Fitting a nanobody to a polyketide cyclase

This site on a polyketide cyclase mixes nonpolar side chains, exposed loop backbone and many acidic residues. A binder must cover the greasy parts without leaving polar groups buried and unpaired.

Target sequence: MASESRHLSVHVDRPVAAVYAFAADPANLPRWAPGLGSSVTLVDGEWFVETPEGPARLTFAPRNEYGVLDHEVVTPAGETVYVPLRVIADGPGCEVVFTLRRSPGMTDVDFARDAELVSDDLARLKRVLETTTA

Starting nanobody: EVQLLESGGGEVQPGGSLRLSCAASGFTFSDYNMSWYRQAPGKQREWVSTIFTDGTPVYAESVKGRFTISRDNAKNTLYLQMSSLRAEDTAVYYCAKIESDPGSYLRYSVSWGQGTLVTVKP

Numbering is sequential along each chain, with no antibody scheme. Structures and outcomes alike are computed predictions, and real binding may differ. Each step applies one or more swaps to the running best, initially the starting nanobody.

Q: Step 1 is M34L+F52W+T53N. In the binder's CDR2, F52 rests against target F48, P55, A56, R57 and V74, while binder M34 and T53 make no lasting contact. What happens?

A: Predicted binding is worse. The variant has no reliable placement, and the three swaps cannot be judged separately here.

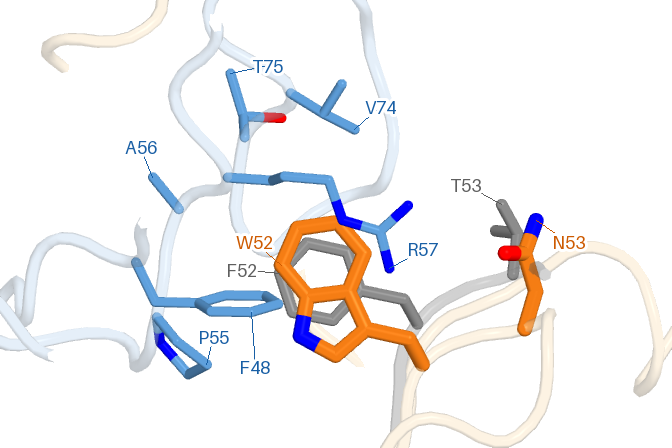
F52W+T53N near target F48, P55, R57 and V74, with old side chains gray, new ones orange and target residues blue. These views use one predicted model apiece and draw its polar contacts as dashes; the discussion ignores those that don't recur across predictions.

Q: Step 2 is G103N, in CDR3. The glycine's backbone hydrogen-bonds to target S103. How does asparagine fare?

A: It is predicted to bind worse, and its contacts are uncertain. The loop may need glycine's flexibility or small size.

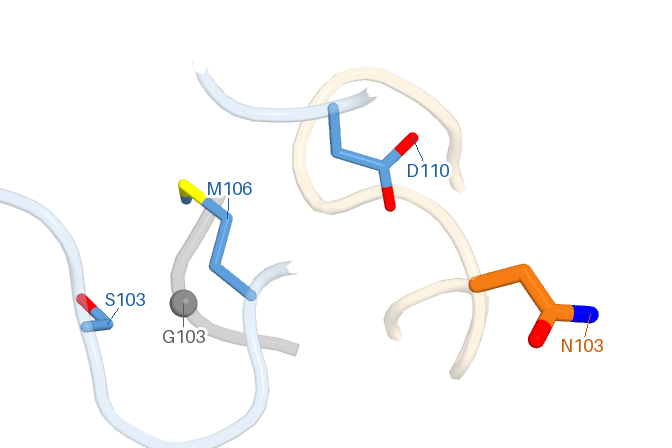
G103N, laid onto the earlier pose, near target S103, M106 and D110.

Q: Step 3, Y108K, replaces a CDR3 ring lying against target E53, T75 and P76. What does a positive charge do here?

A: Modelled binding worsens, with no clear pose. Lysine could pair with the glutamate, but probably cannot replace the ring's broad packing surface.

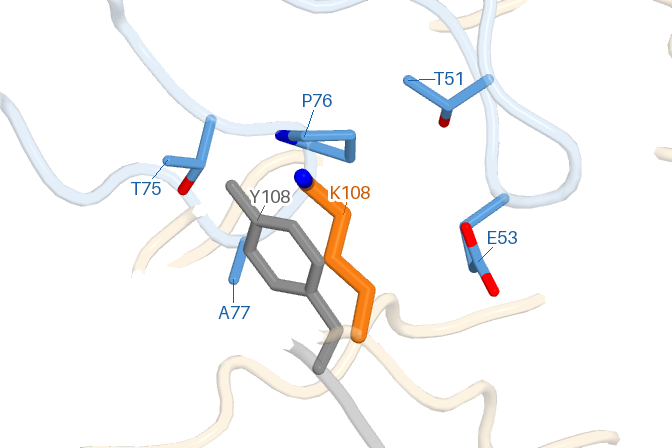
Y108K beside target E53, T75 and P76.

Q: Step 4 is N33I+V58Y+L106F. In CDR1, N33 hydrogen-bonds to the backbone of target T75 and P76 and touches P76 through G78. Binder V58 meets target F48 and P55, and binder L106 meets target D114. What follows?

A: The design is expected to bind worse. Its geometry is unresolved, but isoleucine's side chain cannot make asparagine's hydrogen bonds, which is one plausible cost.

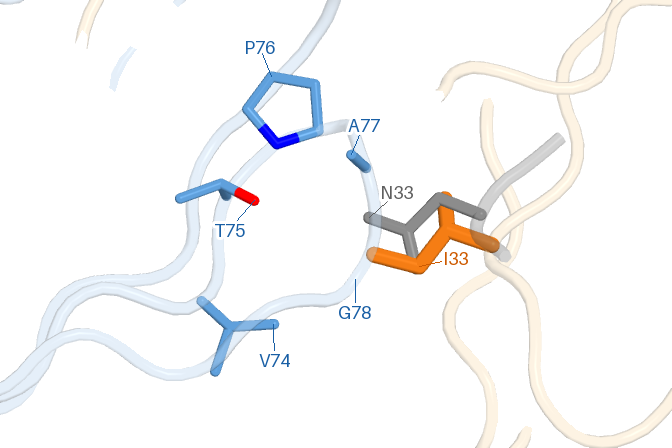
N33I beside target T75, P76, A77 and G78.

Q: Step 5, N33I+F52W+L106F, alters the residues touching target T75 through G78, the patch around target F48, and target D114, respectively. How does this combination do?

A: It too binds worse in the prediction, without a dependable pose. Lost hydrogen bonds or added bulk could be responsible.

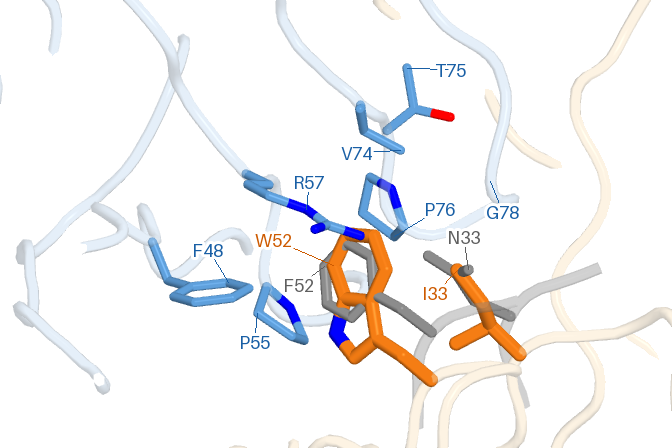
F52W+N33I near target F48, P55, V74 and P76.

Q: Step 6 is F52W alone, on the patch running from target F48 and P55 to V74. What does the larger ring do?

A: Predicted binding is worse, so this swap is unfavorable by itself. No trustworthy contacts emerge, but tryptophan may be too large for a space that fits phenylalanine.

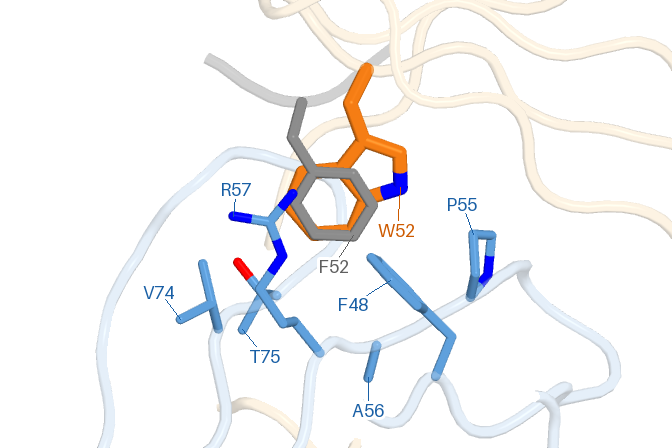
F52W among target F48, P55, R57 and V74.

Q: Step 7 is I98L+Y105I+L106V, all in CDR3. Binder I98 touches target E53, P76 and A77; binder Y105 touches target L36, V81 and V83; binder L106 touches target D114. What results?

A: The variant is predicted to bind worse and cannot be placed reliably. Changed branching or the missing ring may spoil the fit.

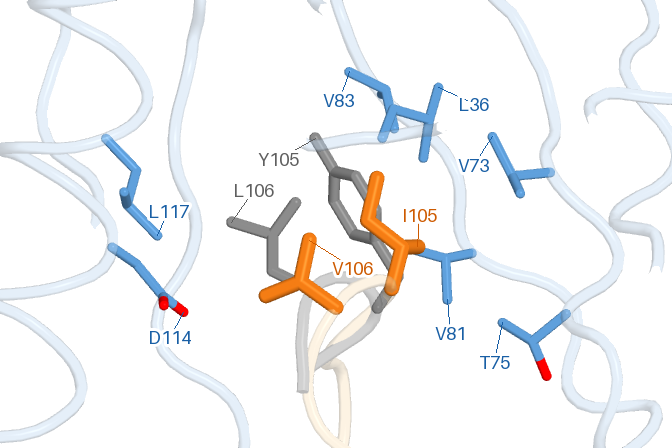
Y105I+L106V near target L36, V81, V83 and D114.

Q: Step 8, I98V, trims a carbon from the side chain touching target E53, P76 and A77. What is the effect?

A: It is predicted to bind better and becomes the running best. Valine keeps target P76 and A77 but leaves E53. Binder Y108 gains target A77, while binder Y105 loses target L36 and V83. The smaller residue may let CDR3 settle against the target loop.

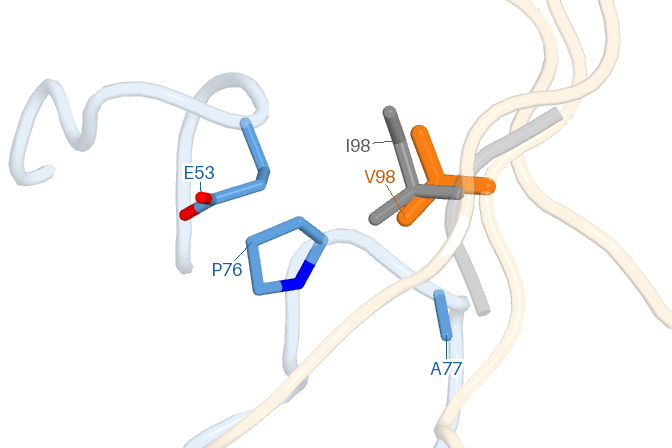
I98V beside target E53, P76 and A77.

Q: Step 9, T53Q, lengthens a CDR2 residue with no lasting contact. Does that matter?

A: Predicted binding is about the same, so the swap is not kept. Glutamine hydrogen-bonds to the backbone of target G78, and binder N33 and Y105 also gain contacts. The cost of ordering a flexible side chain may offset these gains.

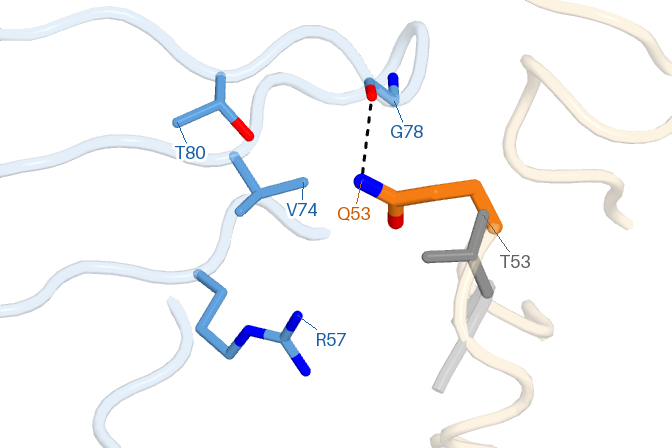
T53Q near target V74, G78 and T80.

Q: Step 10 is V58E+E99M+Y105H. Binder V58 covers target F48 and P55, binder E99 grazes target A77, and binder Y105 now lies on target E79 and V81. How does it go?

A: Binding is modelled as worse. Neither E58 nor M99 holds a contact, while the binder's H105 meets target V118 and hydrogen-bonds to D121. Losing the packing at position 58 may contribute, perhaps with repulsion from target E50.

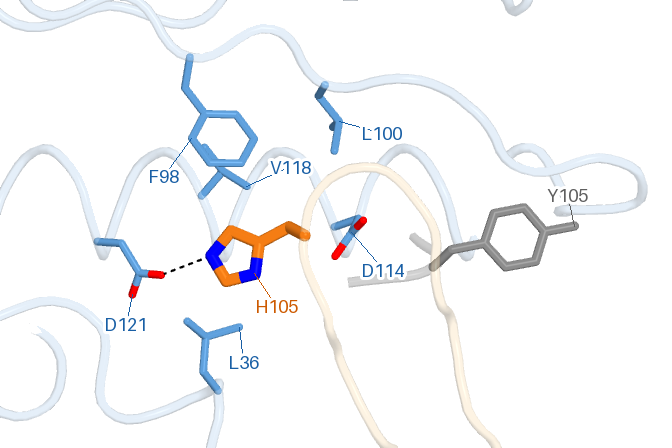
Y105H, with the old binder laid onto the new pose, near target L36, V118 and D121.

Q: Step 11, S104T, adds a methyl group to a CDR3 serine that brushes target M106. What changes?

A: Expected binding is essentially unchanged, and serine stays. Threonine hydrogen-bonds to target D114, possibly just replacing a bond to water.

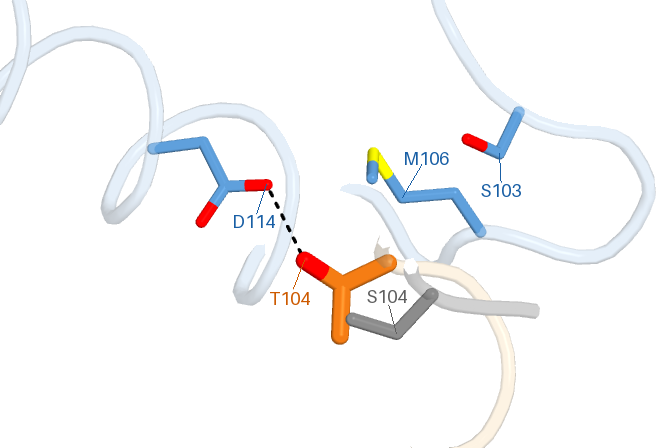
S104T near target S103, M106 and D114.

Q: Step 12 is F52W+V98I+S104T. The old residues respectively cover the target's F48 patch, touch its P76 and A77, and graze its M106. What is the combined effect?

A: Predicted binding is far worse, with no credible pose. The likely causes are tryptophan and the return to isoleucine, each disfavored in a single-swap comparison.

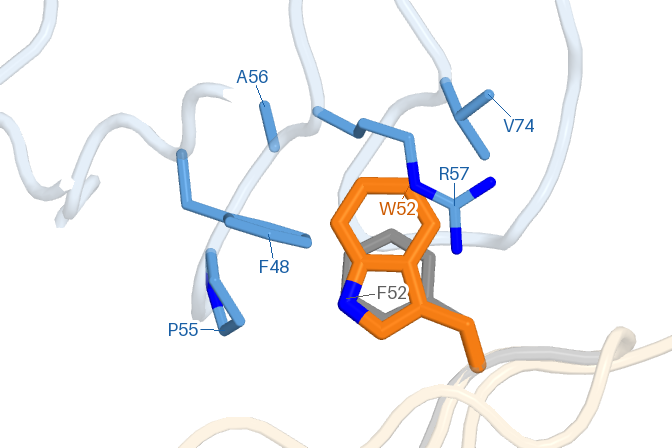
F52W, laid onto the earlier pose, among target F48, P55, R57 and V74.

Q: Step 13 is Y32P+V58H+L106K. Binder Y32, in CDR1, skims target A77; binder V58 sits on target F48 and P55; binder L106 touches target D114. How does the trio fare?

A: It is predicted to bind better, and all three swaps carry forward. Histidine keeps valine's contacts and adds packing and a hydrogen bond with target E50. Proline still skims A77, lysine has no stable partner, and binder Y105 shifts from target V81 to D114. Histidine seems suited to a nonpolar patch with an acidic rim, though its contribution is not isolated.

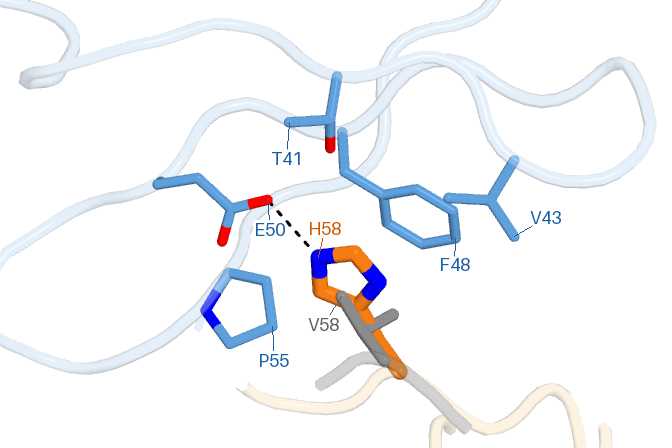
V58H beside target F48, E50 and P55.

Q: Step 14 is F52Y+S104L+Y108L. Binder F52 covers the target's F48 patch, binder S104 brushes target M106, and binder Y108 spans target E53 and T75 through A77. What happens?

A: The design is expected to bind far worse, and its placement is uncertain. A buried hydroxyl at 52 or the lost ring at 108 could explain this, and leucine at 104 may also contribute.

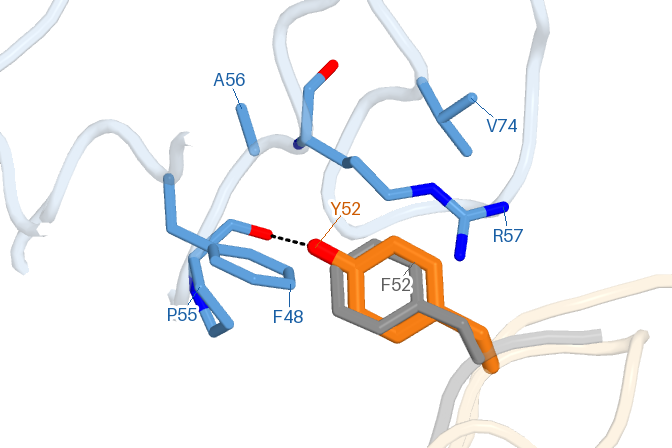
F52Y among target F48, P55, R57 and V74.

Q: Step 15 is T53Q+Y108F+V110I. Binder T53 now grazes target G78, binder Y108 spans target E53 and T75 through A77, and V110 in CDR3 has no regular contact. What follows?

A: Modelled binding is better, making this the running best. Phenylalanine keeps tyrosine's packing, which suggests the hydroxyl is dispensable. Glutamine hydrogen-bonds to the backbone of target G78, isoleucine brushes target E53, and binder Y105 returns from target D114 to V81. T53Q alone was neutral earlier, so the gain may come from the other swaps or from the combination.

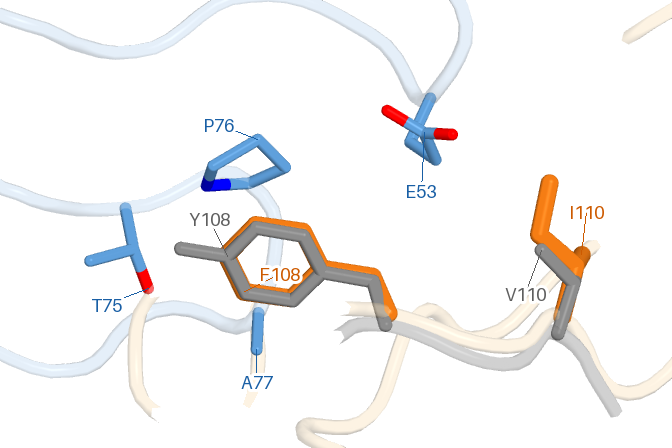
Y108F+V110I near target E53, T75, P76 and A77.

Q: Step 16 is P32M+T50V+R107Y. Binder P32 skims target A77, and binder T50 touches target P55. In CDR3, R107 forms a salt bridge with target D110, close to the like charge of target R113. What results?

A: Predicted binding is far worse, and no convincing pose emerges. Losing the salt bridge may outweigh any relief from repulsion, although the other swaps could share the blame.

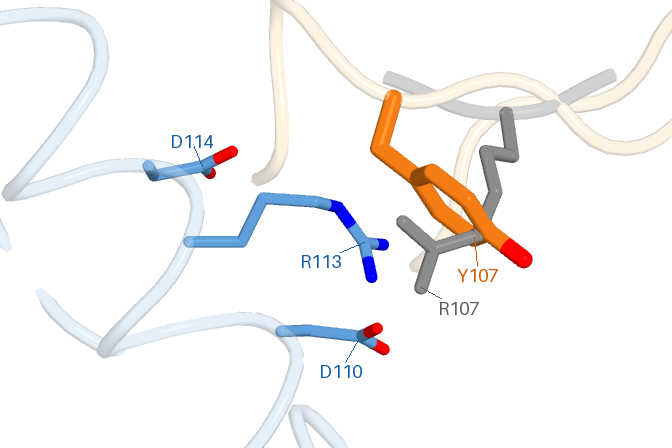
R107Y near target D110, R113 and D114.

The best design overall comes from step 15 and is predicted to bind far better than the start, with a confidently modelled interface. It carries Y32P+T53Q+V58H+I98V+L106K+Y108F+V110I.

Final sequence: EVQLLESGGGEVQPGGSLRLSCAASGFTFSDPNMSWYRQAPGKQREWVSTIFQDGTPHYAESVKGRFTISRDNAKNTLYLQMSSLRAEDTAVYYCAKVESDPGSYKRFSISWGQGTLVTVKP

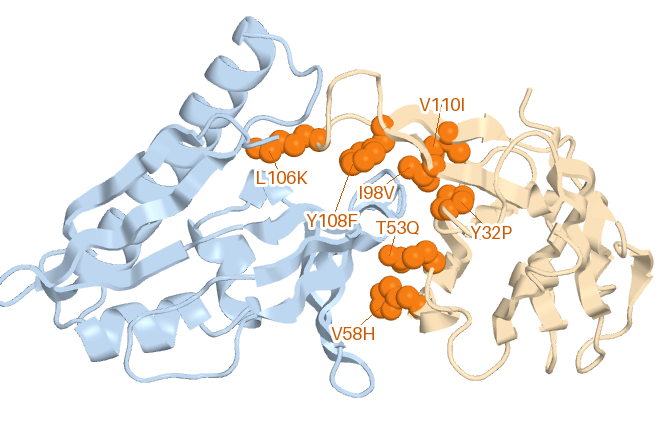
The final complex, with the target pale blue, the binder pale orange and side chains that differ from the start as orange spheres.

Against this target, the predictions favor closely sized packing residues: phenylalanine at binder position 52 on the target's F48 patch, valine at 98 against target P76 and A77, and an aromatic ring at 108 along the same loop. The best design also has histidine at 58 reaching target E50, W47 and T50 on target P55, and Y105 on target V81.

Around that packing, the favored design matches polar groups. Binder N33, Y37 and Q53 hydrogen-bond to target backbone, binder D54 and T56 engage target R57, and binder S100 bonds to target E79. The binder's R107 and, in the final model, K106 form salt bridges with D110 and D114 on the target helix.

The predictions disfavor tryptophan at binder position 52, asparagine in place of glycine at 103, and lysine at 108. Less certainly, since these came with other swaps, they argue against isoleucine at 33, glutamate at 58 and losing arginine at 107. An extra hydrogen bond alone need not improve predicted binding.